Researcher: What is the starting design, and how does it sit?

Modeller: It is a nanobody against 2,4-dihydroxyhept-2-ene-1,7-dioic acid aldolase from Alphaproteobacteria. Every structure and binding outcome here is a computational prediction, not a measurement.

Researcher: I have the sequences, each numbered sequentially.

Target: MTMKASVQTDHASKYLQQLCKHFAHKVSVQYTPEKGDVDFGFGNCLMTADEKTLSFVCHADDRPRLGKIEGIISIHLEKFAWREDLELKWNYS

Starting nanobody: EVQLVESGGGVVQPGGSLRLSCVASRIRYRLYFMAWYRQTPGNQRDWLATIYYRGDTEYADSVKGRFTVSRDNAKNTVYLQMNSLRPEDTALYYCRDLIFDYWGQGTLVTVSS

Predicted starting complex, target first:
């Protein structure tokens, strides 16, 4: 199962790096200022950032596992982007 | 550390209704991805309902149509509305945070005449 989200922000690379740095303490992460690859074990999240957009593509075997990734990413982005009031709108396929 | 606290359990007659509540011990802790379970003596905990971050819900077949899980973000509370209660619904009811895997201590529901 796959879910996707994106948000518009001038700080996309900053947030990508904050998220990846945070997750690297506990799970396998590879990242640059423009791309992130987070392996949670039970699923994964690929991040991309350009000057205006932060995007997420996540994969897991079922809805509950995607739900966990959704919650983890959303909570931490809300904390890092507290000044901007960003809301992720996740789409499932 | 966060503790989850369930409330709203009690004794009710068959056909009755109860609403359970789940709150976190920390006032700013958000309840975004939550589930309800129940347990009878000698058995493992049974999953009943899930509410996701996006707000969509899922239910076990045994409670579908009778139980409704909901979230009030303003009150930072998750609810389980239980209608058309039956004696077999008698159990200890738990909420669980599915992001960080916290459990409450449970609230007892007894359905008897």
């Amino acid at each position: 199962m796959t879910m996707k989200a994106s948000v518009q922000t001038d700080h996309a690379s900053k947030y990508l790096q904050q998220l990846c740095k945070h997750f690297a303490h506990k799970v396998s992460v590879q990242y640059t200022p423009e791309k992130g690859d987070v392996d949670f074990g039970f699923g994964n999240c690929l991040m991309t950032a350009d000057e205006k957009t932060l995007s997420f593509v996540c994969h897991a075997d079922d809805r509950p596992r995607l739900g966990k990734i959704e919650g983890i990413i959303s909570i931490h982005l809300e904390k890092f982007a507290w000044r901007e009031d960003l809301e992720l709108k996740w789409n499932y396929s | 550390e966060v503790q989850l606290v369930e409330s709203g359990g009690g004794v009710v007659q068959p056909g009755g209704s109860l609403r359970l509540s789940c709150v976190a011990s920390r006032i700013r802790y958000r309840l975004y991805f939550m589930a309800w379970y129940r347990q009878t003596p000698g058995n493992q905990r049974d999953w009943l309902a899930t509410i996701y971050y996006r707000g969509d819900t899922e239910y076990a077949d045994s409670v579908k149509g009778r139980f409704t899980v909901s979230r009030d973000n303003a009150k930072n509370t998750v609810y389980l509305q239980m209608n058309s209660l039956r004696p077999e619904d008698t159990a200890l009811y738990y909420c669980r945070d599915l992001i960080f895997d916290y459990w409450g201590q449970g609230t007892l529901v007894t359905v008897s005449s």

Modeller: The binder lies along a target helix. In CDR1, Tyr32 rests on target Ile75 and hydrogen-bonds to Glu78, while Phe33 covers target Pro64, Gly67 and Lys68. In CDR2, Tyr52 lies against target Arg63, Pro64 and Gly67, and Asp56 forms a salt bridge with that arginine. Binder Tyr53 and Arg54 meet target Glu70. From CDR3, Ile99 and Phe100 touch target Ile75.

Researcher: If Y52V, Y53R and F100W were made, would binding suffer?

Modeller: Yes, predicted binding would suffer badly. Binder Tyr53 normally touches target Glu70, Ser74 and Trp90 and hydrogen-bonds to Glu78. With that ring and Tyr52 gone, and a larger ring at 100, no reliable pose emerges.

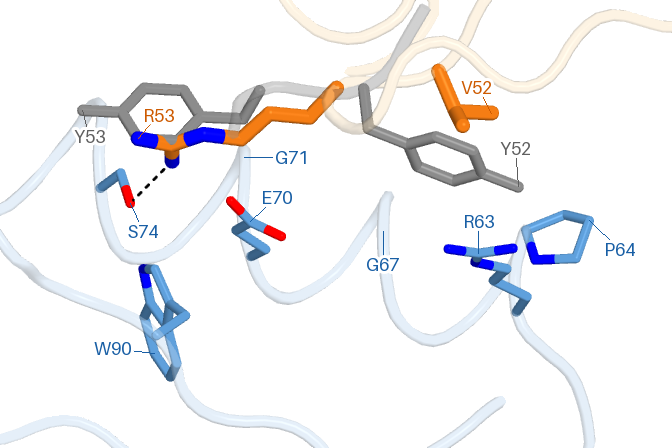
Y53R and Y52V near target Arg63, Glu70 and Trp90, with old side chains gray, new ones orange and target residues blue. Here and below, any dashes link polar atoms that lie close in one sampled model; the discussion ignores those that don't recur across predictions.

Researcher: Do Y32H, Y52E and I99Q reduce binding?

Modeller: Yes, they reduce predicted binding sharply, leaving the pose uncertain. Binder Ile99 lies on target Gly71 and Ile75, a nonpolar patch that may suit glutamine poorly, but both tyrosine replacements could also contribute.

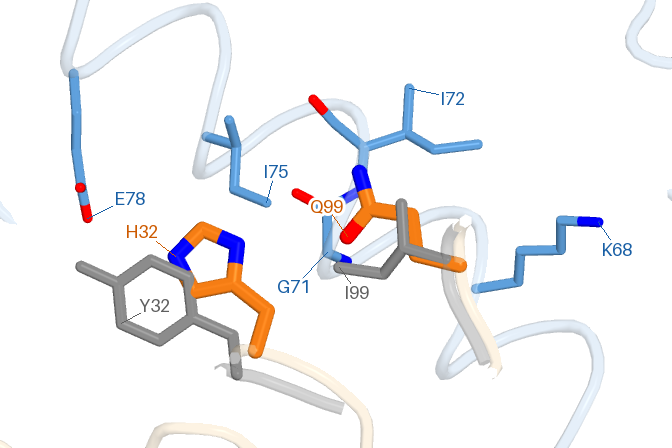
I99Q and Y32H overlaid on the earlier pose, near target Gly71, Ile75 and Glu78.

Researcher: Could Y52V and Y53R alone weaken the interaction?

Modeller: Yes, they likely weaken it, again without a dependable pose. The predicted loss is smaller than with F100W included, suggesting that tryptophan adds a cost of its own beside target Ile75.

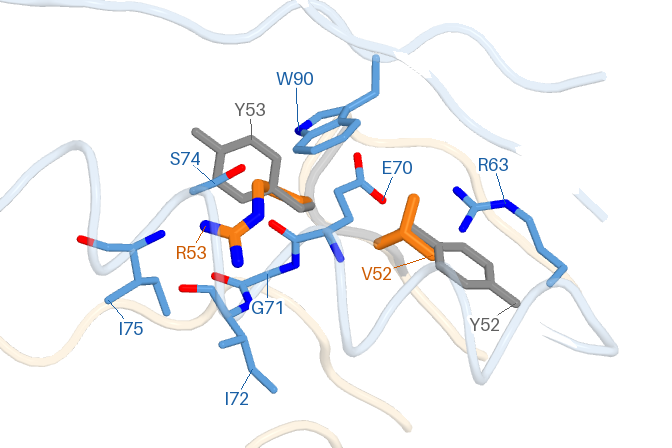
Y53R and Y52V overlaid on the earlier pose, near target Arg63, Glu70 and Ser74.

Researcher: Describe the change in predicted affinity from Y32T and Y52F.

Modeller: Predicted affinity falls, and the placement is unresolved. Threonine is probably too short to reproduce binder Tyr32's hydrogen bond to target Glu78. Phenylalanine keeps the ring at 52 but drops the hydroxyl, so either could matter.

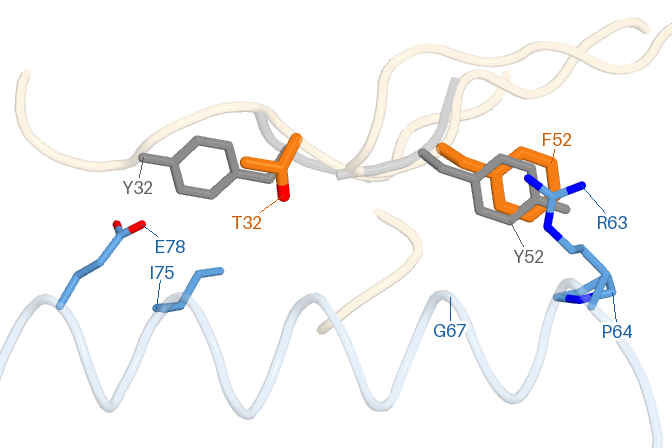
Y52F and Y32T near target Arg63, Pro64, Ile75 and Glu78.

Researcher: Do Y32L, F33E and Y52W strengthen the binder's hold?

Modeller: No, predicted binding gets much weaker, with no trustworthy pose. Leucine cannot hydrogen-bond to target Glu78. Glutamate might pair with target Lys68, but it also brings charge where binder Phe33 covers Pro64 and Gly67.

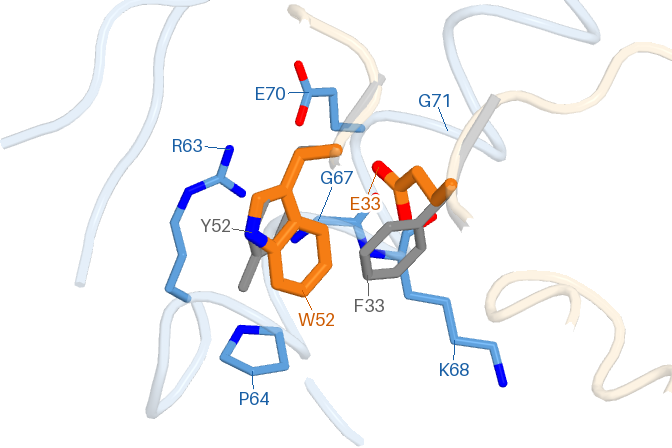
F33E and Y52W overlaid on the earlier pose, near target Pro64, Gly67 and Lys68.

Researcher: If F33L and Y52W were made, would binding suffer?

Modeller: Yes, heavily, in the prediction, and the pose is unclear. Both binder positions face target Pro64 and Gly67. Leucine offers less surface there and tryptophan needs more room, but their effects cannot be separated.

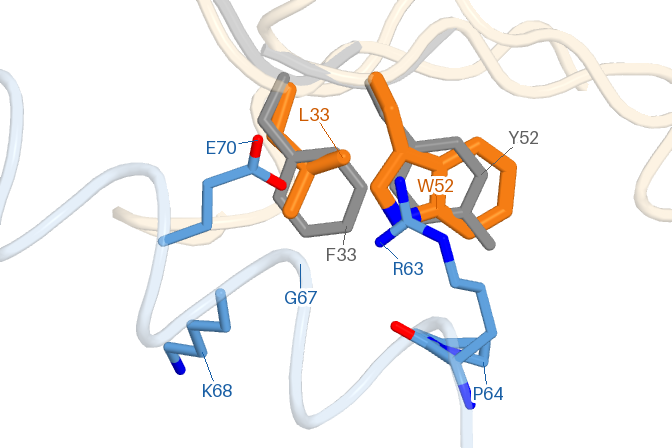
Y52W and F33L overlaid on the earlier pose, near target Arg63, Pro64 and Gly67.

Researcher: Do Y52D and I99T reduce binding?

Modeller: Yes, a large reduction is predicted, and the design finds no settled position. Both swap sizeable side chains for small polar ones, which plausibly cover target Gly67, Gly71 and Ile75 less well.

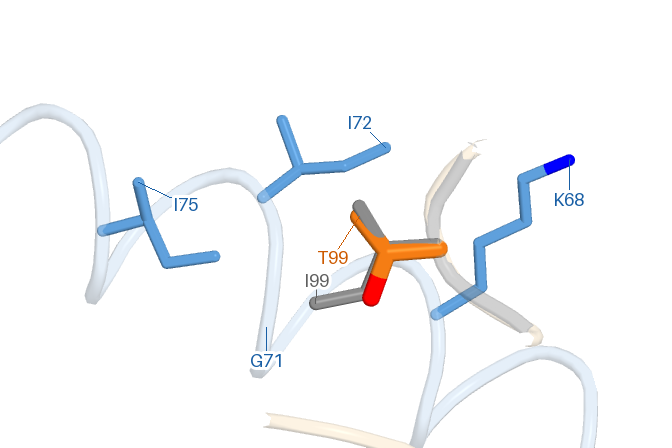
I99T overlaid on the earlier pose, near target Gly71, Ile72 and Ile75.

Researcher: Could F33P and R54H weaken the interaction?

Modeller: Yes, they likely weaken it greatly, with no credible pose. Binder Arg54 touches target Tyr92 and makes a backbone hydrogen bond to Glu70, but sits near the like-charged Arg63. Histidine might ease that repulsion, while proline removes the ring at 33 and may distort the binder's backbone.

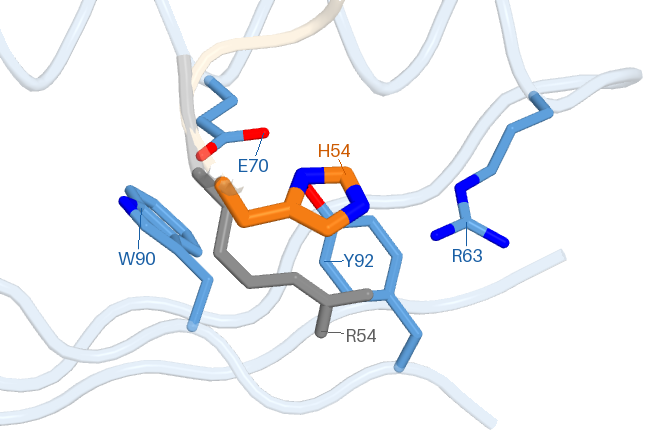
R54H near target Arg63, Glu70 and Tyr92.

Researcher: Describe the change in predicted affinity from R28G and Y53R.

Modeller: Predicted affinity rises, and this design becomes the incumbent. Binder Arg53 gives up tyrosine's contacts with target Trp90 and Glu78, but forms a salt bridge with Glu70 and hydrogen bonds to Ser74 and the Leu88 backbone. Binder Arg54 loses its backbone bond to target Glu70.

Positive charge plausibly suits this acidic patch, though R28G could help indirectly despite position 28 having no stable contact before or after. The result also casts suspicion on Y52V in the earlier pairing.

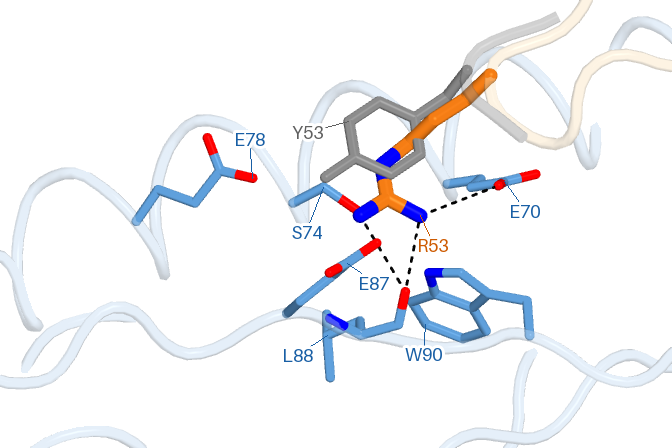
Y53R near target Glu70, Ser74 and Leu88.

Researcher: Do Y52F and D56G strengthen the incumbent's hold?

Modeller: No, predicted binding gets far weaker. The binder adopts a different pose, in which neither position keeps a lasting contact. Glycine cannot replace Asp56's salt bridge with target Arg63, although the missing hydroxyl at 52 may matter too.

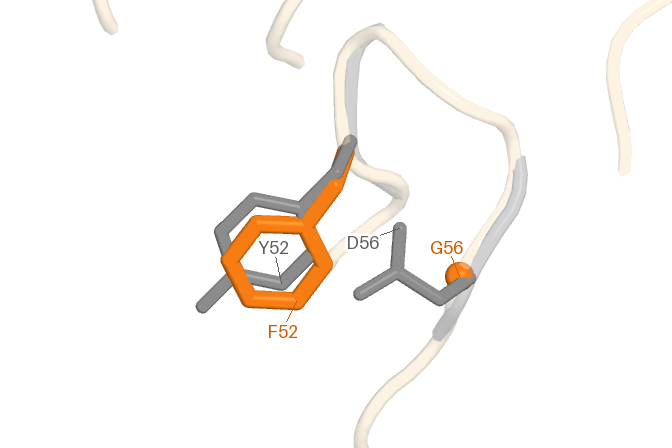
Y52F and D56G, with the old binder overlaid on the new pose and no target residue close enough to draw.

Researcher: If F33L, I99V and F100R were made, would binding suffer?

Modeller: No, predicted binding would improve greatly, making this the new incumbent. Binder Leu33 keeps target Lys68 but releases Pro64 and Gly67. Val99 adds target Ile72 to Gly71 and Ile75, and Arg100 still touches Ile75.

Elsewhere, binder Arg30 gains contacts with target Glu78 and Glu87 and a salt bridge to Asp85. Binder Arg53 loses target Ser74 and its Glu70 salt bridge, and now pairs with Glu87. Smaller side chains may let the binder settle differently, but no single replacement can take the credit.

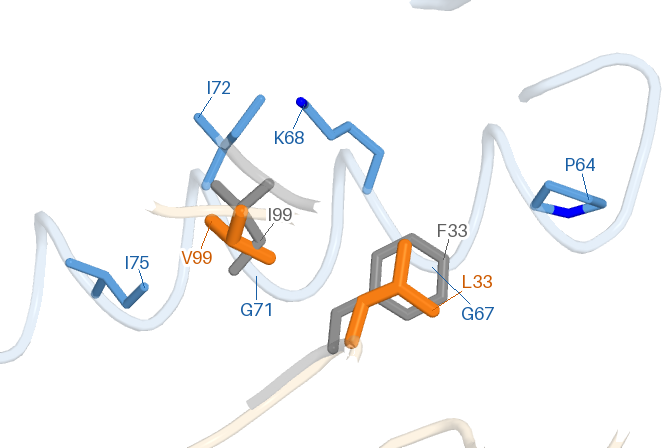
I99V and F33L near target Lys68, Gly71, Ile72 and Ile75.

Researcher: Do R30W, R53N and V99Y reduce binding?

Modeller: Yes, predicted binding drops steeply, and no firm pose remains. Binder Arg30 forms salt bridges with target Glu78, Asp85 and Glu87, and Arg53 also pairs with Glu87. Neutral replacements cannot supply that attraction, and tyrosine at 99 may crowd the helix.

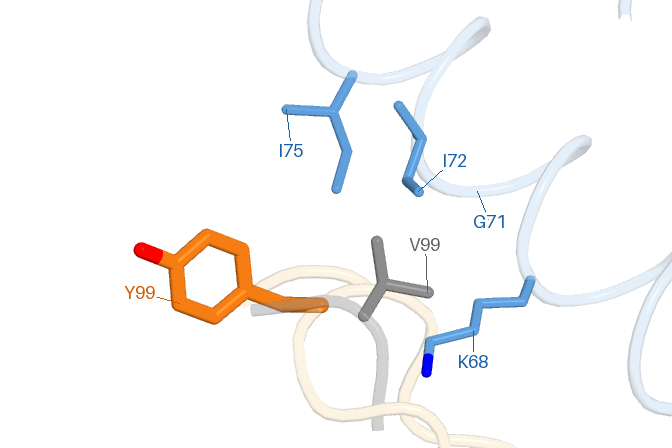
V99Y near target Gly71, Ile72 and Ile75.

Researcher: Could Y52E and L98Y weaken the interaction?

Modeller: Yes, they likely weaken it severely. Binder Glu52 gains a salt bridge with target Arg63 but loses the ring's packing there and on Pro64 and Gly67. Binder Leu98's backbone hydrogen bond to target Lys68 gives way to a glancing contact. Binder Leu33 picks up target Gly67, while Tyr32 stops packing against Glu78. The new charge pair apparently cannot offset these losses.

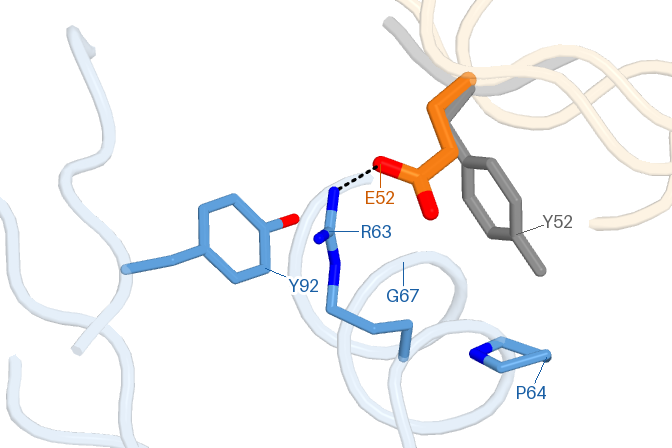
Y52E near target Arg63, Pro64 and Gly67.

Researcher: Describe the change in predicted affinity from Y32R, Y52R and E58M.

Modeller: Predicted affinity falls a long way, and the pose is indeterminate. In the incumbent, Tyr32 spans target Gly71, Ser74, Ile75 and Glu78, a surface arginine may fit poorly. Arginine at 52 could repel target Arg63. Binder Glu58 only grazes target Arg63 and Pro64, so its role is unclear.

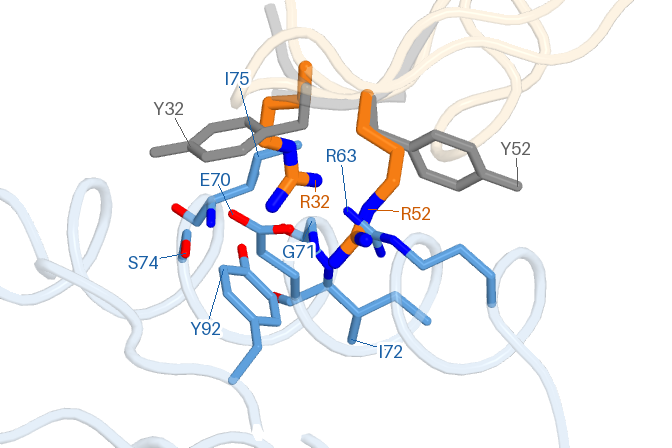
Y32R and Y52R overlaid on the earlier pose, near target Arg63, Gly71 and Ile75.

Researcher: Do Y32H and L33Y strengthen the hold?

Modeller: No, predicted binding gets much weaker, without a convincing pose. Histidine may not reach target Glu78 as tyrosine does, and a ring at 33 may no longer fit beside target Lys68.

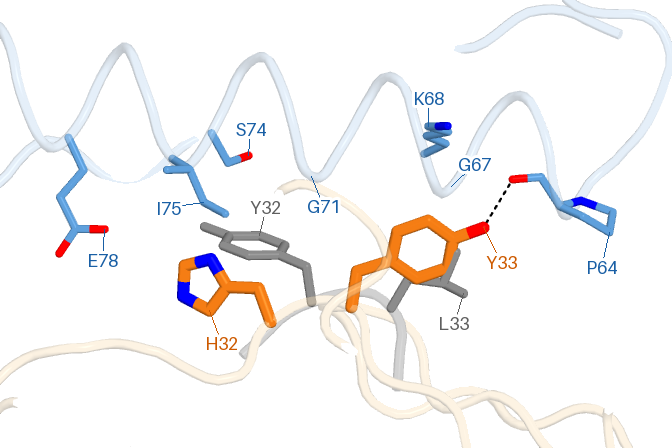
Y32H and L33Y near target Lys68, Ile75 and Glu78.

Researcher: If R30L, Y32E and L33F were made, would binding suffer?

Modeller: Yes, a large loss is predicted, with the placement in doubt. Leucine forfeits binder Arg30's salt bridges, and glutamate at 32 would face the like-charged target Glu78. Restoring Phe33 does not rescue the combination.

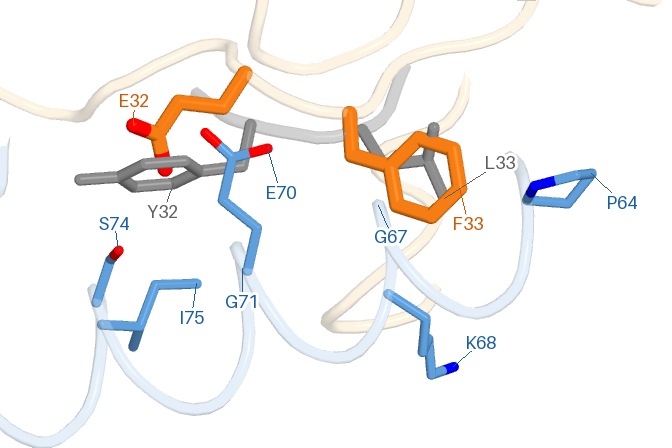
Y32E and L33F overlaid on the earlier pose, near target Lys68, Gly71 and Ile75.

Researcher: Do L33N, Y52F and R54S reduce binding?

Modeller: Yes, they reduce predicted binding markedly, leaving no reliable pose. Asparagine is more polar than the leucine lying against target Lys68, binder position 52 again loses its hydroxyl, and serine probably cannot reach target Tyr92. Any relief from repulsion with target Arg63 seems insufficient.

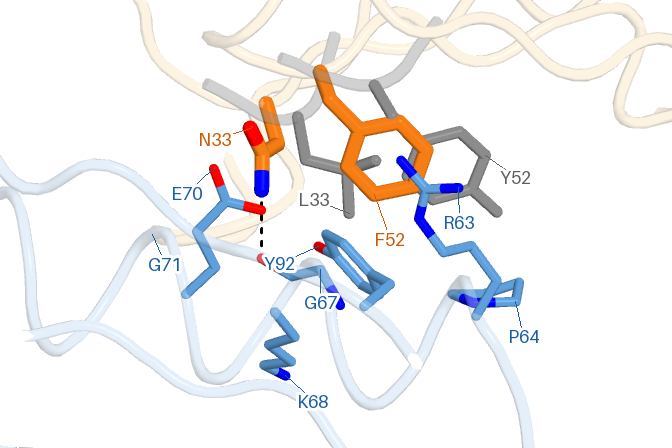
Y52F and L33N near target Arg63, Pro64, Gly67 and Lys68.

Researcher: Which design is best overall?

Modeller: The incumbent carrying R28G, F33L, Y53R, I99V and F100R. It is predicted to bind far better than the start, with a confidently modelled interface.

Final nanobody: EVQLVESGGGVVQPGGSLRLSCVASRIGYRLYLMAWYRQTPGNQRDWLATIYRRGDTEYADSVKGRFTVSRDNAKNTVYLQMNSLRPEDTALYYCRDLVRDYWGQGTLVTVSS

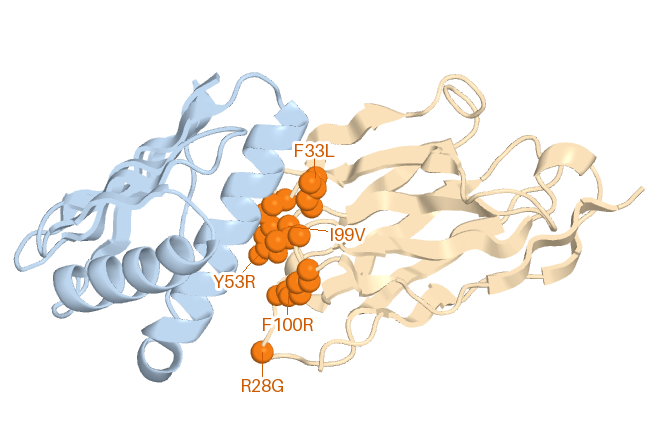
The final complex, with the target pale blue, the binder pale orange and changed side chains as orange spheres.

Researcher: What does this target want from a binder?

Modeller: The predictions favor arginines at binder positions 30 and 53, facing the target's acidic Glu78, Asp85 and Glu87, with Asp56 opposite target Arg63. Along the helix they favor tyrosines at 32 and 52, and modest nonpolar side chains at 33 and 99: leucine against target Lys68, and valine against Gly71, Ile72 and Ile75. Arginine is accommodated at binder position 100, and Leu98 offers its backbone to target Lys68.

They disfavor removing those charge pairs, putting polar or bulky residues at 99, or replacing either tyrosine. Every design lacking Tyr32 or Tyr52 fares worse, though replacements always come in groups, so each position's importance remains an inference.